Engineer: A lone tryptophan sits in a loop at the tail of our target, the chemotaxis protein CheZ from Thioclava.

Target sequence: MQQQARRVPLADLTARVGRELEALARMSISLQRALSASGIDSSLAPQIIRELQSIDRISQSLEDLGVFVSTLAEQISPDLACDADPIFASLRLQDLADALDPQHFTEIETRASEGDVSWL

Starting nanobody, numbered sequentially along the chain: QVQLQESGGGLVQAGGSLRLSCAASGRTLGIDLMGWFRQAPGTEREFVAAINRSDGSTYYADSVKGRFTISIDKAKNTVYLQMNSLKPEDTAVYYCAARNIYYYGRATDYWGQGTQVTVSS

A model of the two together, with the target as the first chain:
Amino acid sequence: MQQQARRVPLADLTARVGRELEALARMSISLQRALSASGIDSSLAPQIIRELQSIDRISQSLEDLGVFVSTLAEQISPDLACDADPIFASLRLQDLADALDPQHFTEIETRASEGDVSWL
Amino acid sequence: QVQLQESGGGLVQAGGSLRLSCAASGRTLGIDLMGWFRQAPGTEREFVAAINRSDGSTYYADSVKGRFTISIDKAKNTVYLQMNSLKPEDTAVYYCAARNIYYYGRATDYWGQGTQVTVSS
């Protein structure tokens, strides 16, 4: 008897990729701000300042790709699904695979967002 | 970005019922949780109920368990809070919330503007 392949909604999967890219962009910007607030940039050699500017381009690229993928997800038919196994099997980071999988449920003991209330 | 709009608040007698609605718009695909919080004057915002958008699992604060029921209509991107056996201590501004949970275990919360619920004796 053949096993049924697990199917996931393609639009939801695509939207989750977009939001993770946007989150990485925000994280990169937060790191740049922490470095600037430390005062390190006032004593840095010019080539290091140029490397910090390169991180800014990476942040902008992540933001744009995230918005692009999120917008693309809105144009995908909600009826389309894809085979989950080959997509998730290709990922090495299990926590990322879990976050991208619309059918995965993880215990919701999240740290509060800065200043926000707890969801429990 | 996700926008949330609550409706259904109002004045009701103790023992009565109300049904709150929250319509989500914008980038609603991929939302992990939707739920309700409330805040009475002079208090911190308190969790009321949540529903996992994927599998429909529900979570309730002890103070409302058995009286309130959360539900979702995925096609309309709308979450509901059925509030039965209301008490004066349920009086508060009720806020709809949505949560995205990211790869690193961080979360982003989106909030509605709130709807007033007043329970009179």
């Amino acid at each position: 008897m053949q096993q049924q392949a697990r199917r996931v909604p393609l639009a939801d999967l695509t939207a989750r990729v977009g939001r993770e890219l946007e989150a990485l962009a925000r994280m990169s910007i937060s790191l740049q701000r922490a470095l600037s607030a430390s005062g390190i940039d006032s004593s840095l050699a010019p080539q290091i300042i140029r490397e910090l500017q390169s991180i800014d381009r990476i942040s902008q690229s992540l933001e744009d790709l995230g918005v692009f993928v999120s917008t693309l997800a809105e144009q995908i038919s909600p009826d389309l699904a894809c085979d989950a196994d080959p997509i998730f099997a290709s990922l090495r980071l299990q926590d990322l695979a879990d976050a991208l999988d619309p059918q995965h449920f993880t215990e919701i003991e999240t740290r509060a967002s800065e200043g926000d209330v707890s969801w429990l | 970005q996700v926008q949330l709009q609550e409706s259904g608040g109002g004045l009701v007698q103790a023992g009565g019922s109300l049904r709150l609605s929250c319509a989500a718009s914008g980038r609603t695909l991929g939302i992990d949780l939707m739920g309700w919080f409330r805040q009475a004057p002079g208090t911190e915002r308190e969790f009321v109920a949540a529903i996992n958008r994927s599998d429909g699992s529900t979570y309730y604060a002890d103070s409302v368990k058995g009286r309130f029921t959360i539900s979702i209509d995925k096609a309309k991107n709308t979450v509901y809070l059925q509030m039965n056996s209301l008490k004066p201590e349920d009086t508060a501004v009720y806020y709809c919330a949505a949560r995205n949970i990211y790869y690193y275990g961080r979360a982003t919360d989106y909030w509605g503007q709130g709807t007033q619920v007043t329970v009179s004796s």

Analyst: Every structure and outcome here is a model's prediction, plausible but unconfirmed by experiment.

Engineer: What does threonine in place of the binder's Ala107, in CDR3, do?

Analyst: It is predicted to be tolerated, with no real gain, so alanine stays. Alanine only grazes the target's Ser113, and threonine finds no lasting partner.

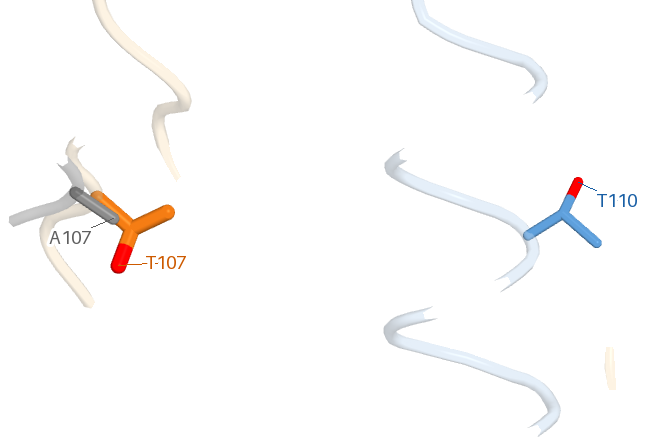
Threonine in place of Ala107 near Thr110, with the old side chain gray, the new one orange and the target's residues blue. The close-ups each come from a single predicted structure, whose polar contacts are dashed; some don't hold up in repeat predictions, and the text doesn't count them.

Engineer: And serine in place of Asp109, also in CDR3?

Analyst: That variant is expected to be a weaker binder. Aspartate hydrogen-bonds to the target's Trp119 and rests against it. With serine, the complex cannot be placed reliably, perhaps because the shorter, neutral side chain holds the tryptophan less well.

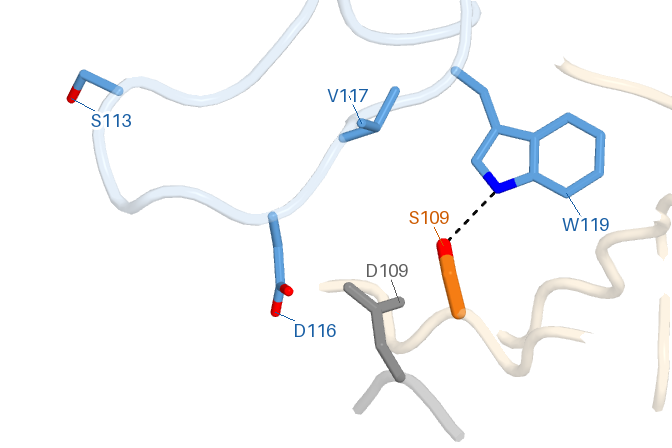
Serine in place of Asp109, with the target's Asp116, Val117 and Trp119.

Engineer: How about tryptophan in place of Gly35, in CDR1?

Analyst: This is predicted to impair binding. Glycine just brushes the target's Trp119, and the variant has no dependable pose. A bulky ring probably takes up room the target's own tryptophan needs.

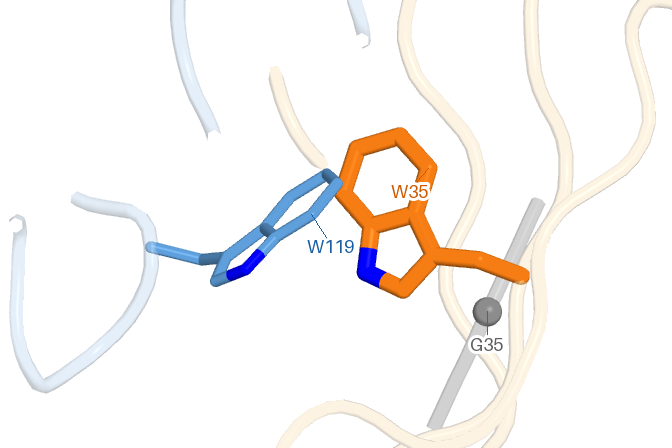
Tryptophan in place of Gly35, beside the target's Trp119.

Engineer: What about arginine in place of Ser57 in CDR2, with valine in place of Arg99 and glycine in place of Tyr104 in CDR3?

Analyst: Together they are predicted to improve binding, and this becomes the best design so far. Valine keeps position 99 against the target's Trp119 and adds Ile108, plausibly suiting those hydrophobic neighbours better than a charge does. Arg57 skims the target's Gln103 and Phe105, where serine had no partner, although the binder's Tyr59 loses Phe105. Gly104 gives up only a faint touch on the target's Met27. No single change can take the credit.

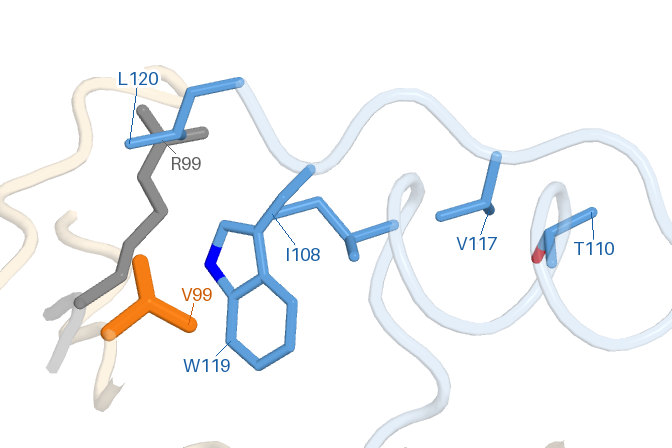
Valine in place of Arg99, among the target's Ile108, Trp119 and Leu120.

Engineer: Within CDR1, what of tyrosine in place of Arg27, serine in place of Asp32 and glycine in place of Met34?

Analyst: The combination is predicted to be severely damaging. Arg27 had a salt bridge to the target's Glu22, Asp32 bridged to Arg16 and Arg19, and Met34 lay lightly against Trp119. No trustworthy pose remains. Losing the charge pairs is a likely cause, though the changes cannot be separated.

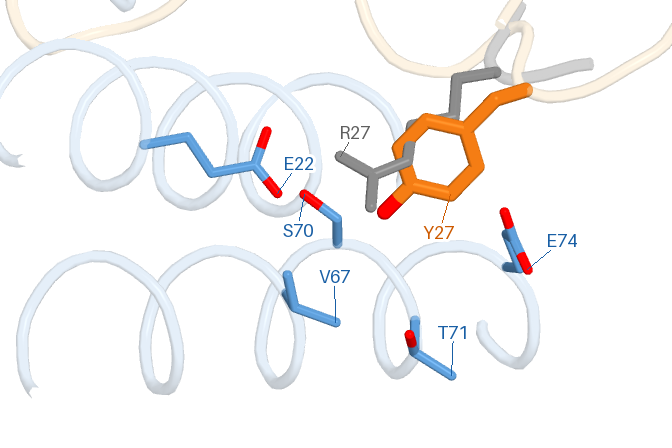
Tyrosine in place of Arg27, laid onto the earlier design's pose, near the target's Glu22, Ser70 and Glu74.

Engineer: Suppose we have tryptophan in place of Arg53 in CDR2 and threonine in place of Asn100 in CDR3?

Analyst: The expected result is a weaker binder. Arginine's salt bridge to the target's Asp12 disappears, and tryptophan finds nothing to hold. Threonine still leans on the target's Arg19 but lacks asparagine's hydrogen bond to it. Either loss could matter.

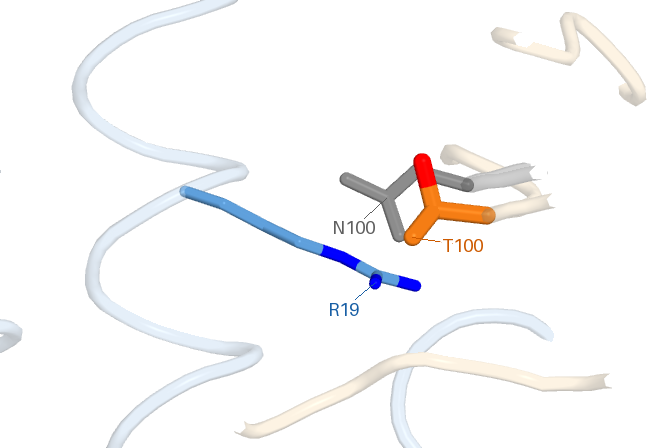
Threonine in place of Asn100, beside the target's Arg19.

Engineer: And asparagine in place of Gly30 in CDR1, with tyrosine in place of Arg106 in CDR3?

Analyst: That pair is predicted to be advantageous, and both carry forward. Position 30 keeps its backbone hydrogen bond to the target's Arg19 and now lays a side chain against it. Tyr106 grazes the target's Ala23 and Arg26, where arginine had no steady contact. The added surface may outweigh what the binder's Ala50 and Asn100 lose against Trp119 and Arg19, respectively.

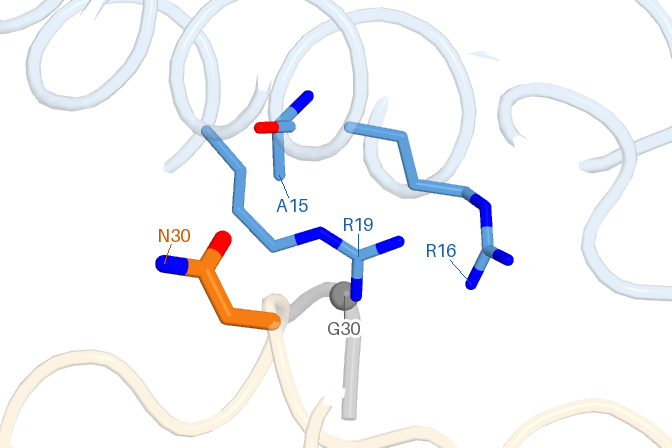
Asparagine in place of Gly30, with the target's Ala15, Arg16 and Arg19.

Engineer: What follows from leucine in place of Asp32 and arginine in place of Ser54, in CDR2?

Analyst: They are predicted to impair binding greatly. Leucine cannot replace aspartate's salt bridges to the target's Arg16 and Arg19. Serine hydrogen-bonded to the target's Asp12 and nestled against Pro102, where arginine may be too large. The variant's pose is uncertain, so these reasons are inferences.

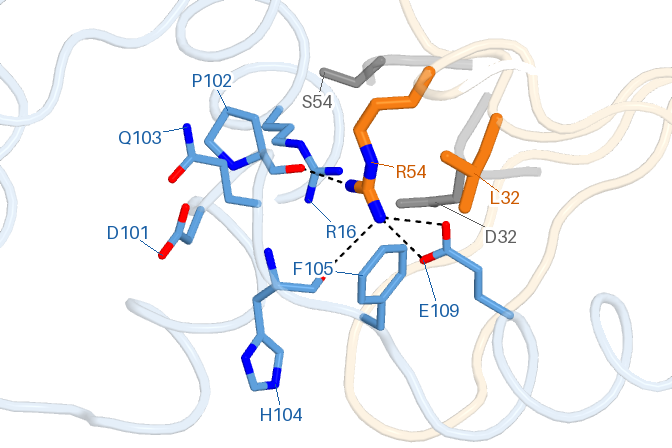
Arginine in place of Ser54 and leucine in place of Asp32, near the target's Arg16, Pro102 and Phe105.

Engineer: In CDR3, how do serine in place of Ala97 and threonine in place of Ile101 fare?

Analyst: This variant is expected to bind more weakly. Serine adds a hydrogen bond to the target's Trp119. Threonine keeps the backbone bond to the target's Arg19 and the contact with Ile108, but loses isoleucine's hold on Thr106. Framework contacts with the target's tail also shift. The smaller hydrophobic side chain may be the cost, but the contacts don't settle it.

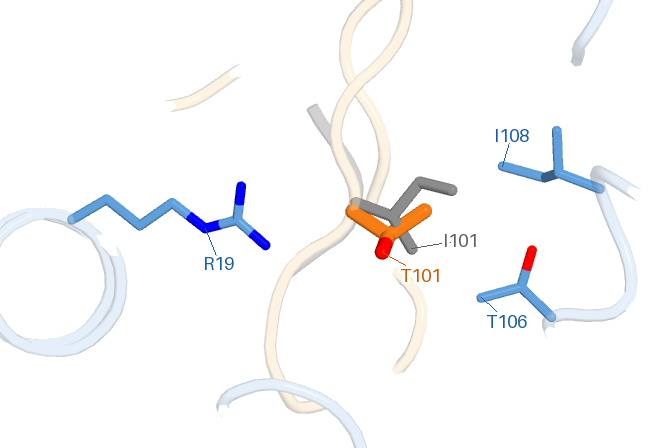
Threonine in place of Ile101, with the target's Arg19, Thr106 and Ile108.

Engineer: What about threonine in place of Asp55, in CDR2, together with threonine in place of Ala107?

Analyst: A stronger binder is expected, making this the best design so far. Thr55 settles against the target's Gln103, which aspartate hardly reached. The binder's Asn52 and Trp111 also gain contact with the target's Glu109 and Leu120, respectively. Thr107 has no steady partner and made little difference alone earlier, so Thr55 is the likelier contributor.

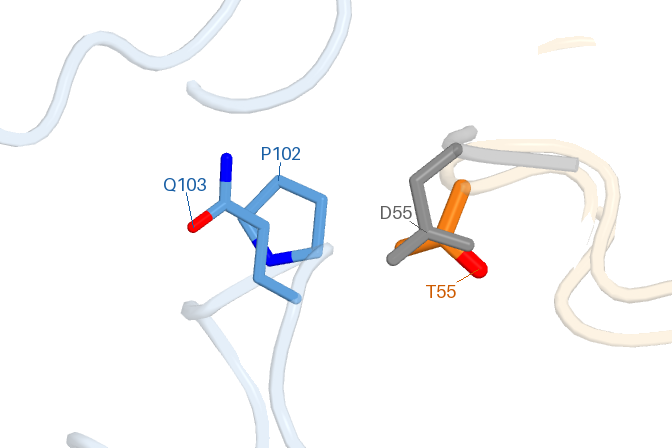
Threonine in place of Asp55, beside the target's Pro102 and Gln103.

Engineer: And aspartate in place of Arg57?

Analyst: That change is predicted to be damaging. By now arginine hydrogen-bonds to the backbone of the target's Gln103 and His104, lies against Phe105 and forms a salt bridge with Glu109. Aspartate loses these and sets a negative charge beside that glutamate, which probably repels it.

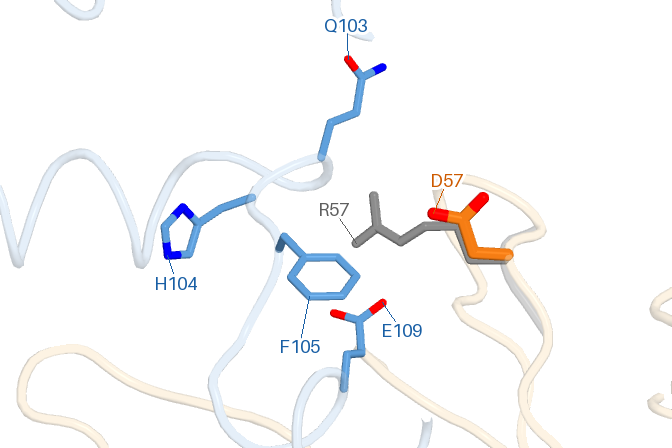
Aspartate in place of Arg57, near the target's Gln103, His104, Phe105 and Glu109.

Engineer: What does tyrosine in place of Asp32 do on its own?

Analyst: It is predicted to impair binding severely, and no reliable pose emerges. Serine, leucine and tyrosine all lack the charge that pairs with the target's Arg16 and Arg19, and every variant carrying one fares far worse. This single change is the clearest sign that the aspartate matters.

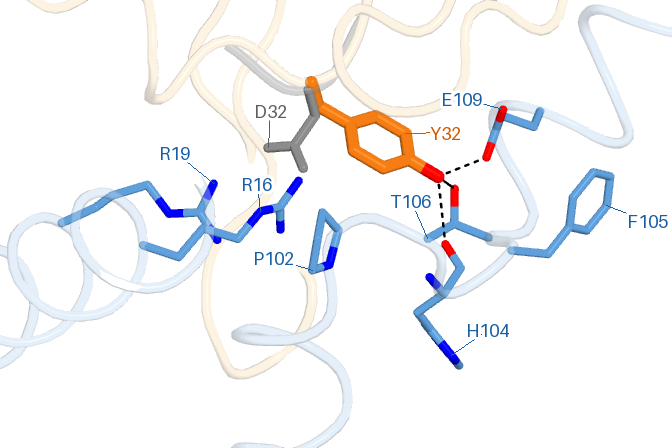
Tyrosine in place of Asp32, with the target's Arg16, Arg19 and Phe105.

Engineer: How about serine in place of Asn30 with leucine in place of Arg57?

Analyst: Predicted binding is about the same, so neither is kept. Serine retains the backbone bond to the target's Arg19 and fits against Ala15, Arg16 and Arg19. Leucine keeps Phe105 but drops arginine's polar links, while the binder's Tyr106 gains a hydrogen bond to the target's Arg26. Gains may offset losses, and position 57 seems able to manage without a positive charge in this pairing.

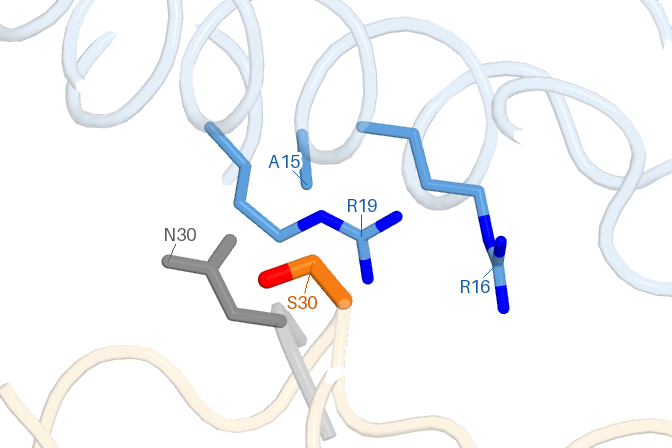
Serine in place of Asn30, beside the target's Ala15, Arg16 and Arg19.

Engineer: And asparagine in place of Arg53?

Analyst: The prediction is a weaker binder. Like tryptophan earlier, asparagine makes no lasting contact where arginine bridged to the target's Asp12. Some contacts elsewhere also fall away, suggesting that this salt bridge helps seat the nanobody.

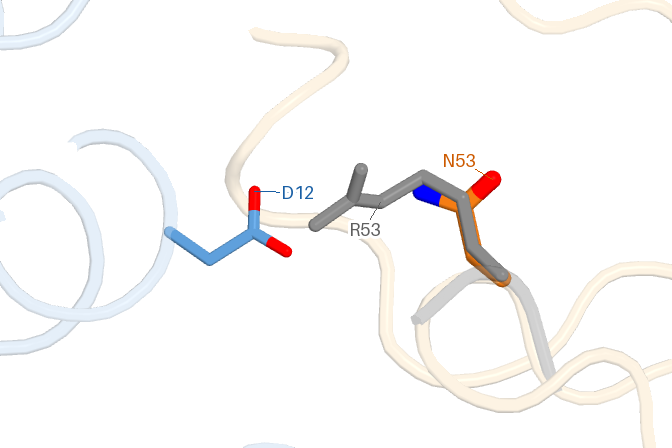
Asparagine in place of Arg53, near the target's Asp12.

Engineer: What about tyrosine in place of Asn30?

Analyst: It is predicted to improve binding and is kept. The backbone bond to the target's Arg19 persists, while the ring lies across Ala15, Arg19, Glu22 and Ser70, and tyrosine hydrogen-bonds to the last two. The binder's Arg27 trades its hydrogen bond to Ser70 for a salt bridge with the target's Glu74. A ring with a polar tip seems well suited to this mixed helical surface.

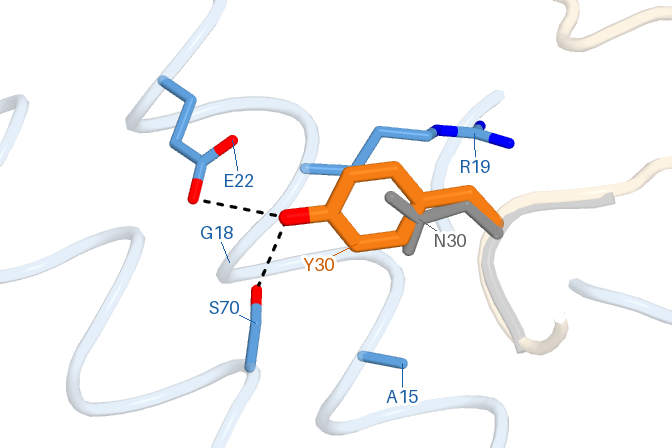
Tyrosine in place of Asn30, among the target's Ala15, Arg19, Glu22 and Ser70.

Engineer: Which design comes out best overall?

Analyst: That last variant, which is expected to be a much stronger binder than the start and has a confidently modelled interface. It carries Tyr30, Thr55, Arg57, Val99, Gly104, Tyr106 and Thr107.

Final sequence: QVQLQESGGGLVQAGGSLRLSCAASGRTLYIDLMGWFRQAPGTEREFVAAINRSTGRTYYADSVKGRFTISIDKAKNTVYLQMNSLKPEDTAVYYCAAVNIYYGGYTTDYWGQGTQVTVSS

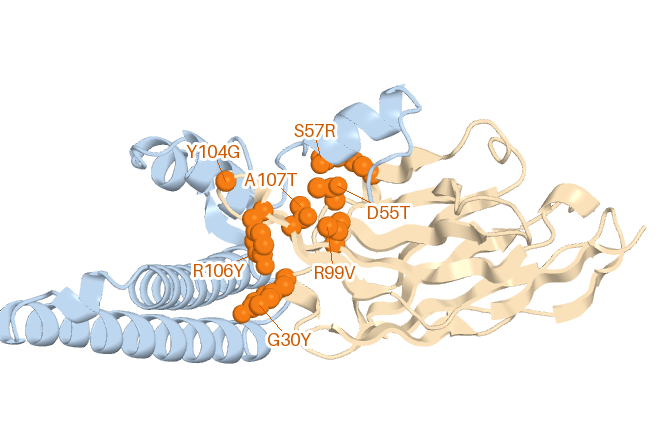
The final complex, with the target pale blue, the binder pale orange and side chains that differ from the start as orange spheres.

Engineer: So what does this target want from a binder?

Analyst: The predictions favor matched charges along its first helix: the binder's Asp32 against the target's Arg16 and Arg19, and Arg53 against Asp12. They favor tyrosine at binder position 30 to reach the target's Glu22 and Ser70, and arginine at 57 with threonine at 55 along the loop around Gln103. The target's Ile108, Trp119 and Leu120 appear to suit hydrophobic partners such as the binder's Phe37, Phe47, Val99 and Ile101, with the binder's Asp109 retained nearby. They argue against removing the charge at binder positions 32 or 53, placing an acid at 57, or crowding the target's tryptophan with a bulky side chain at 35.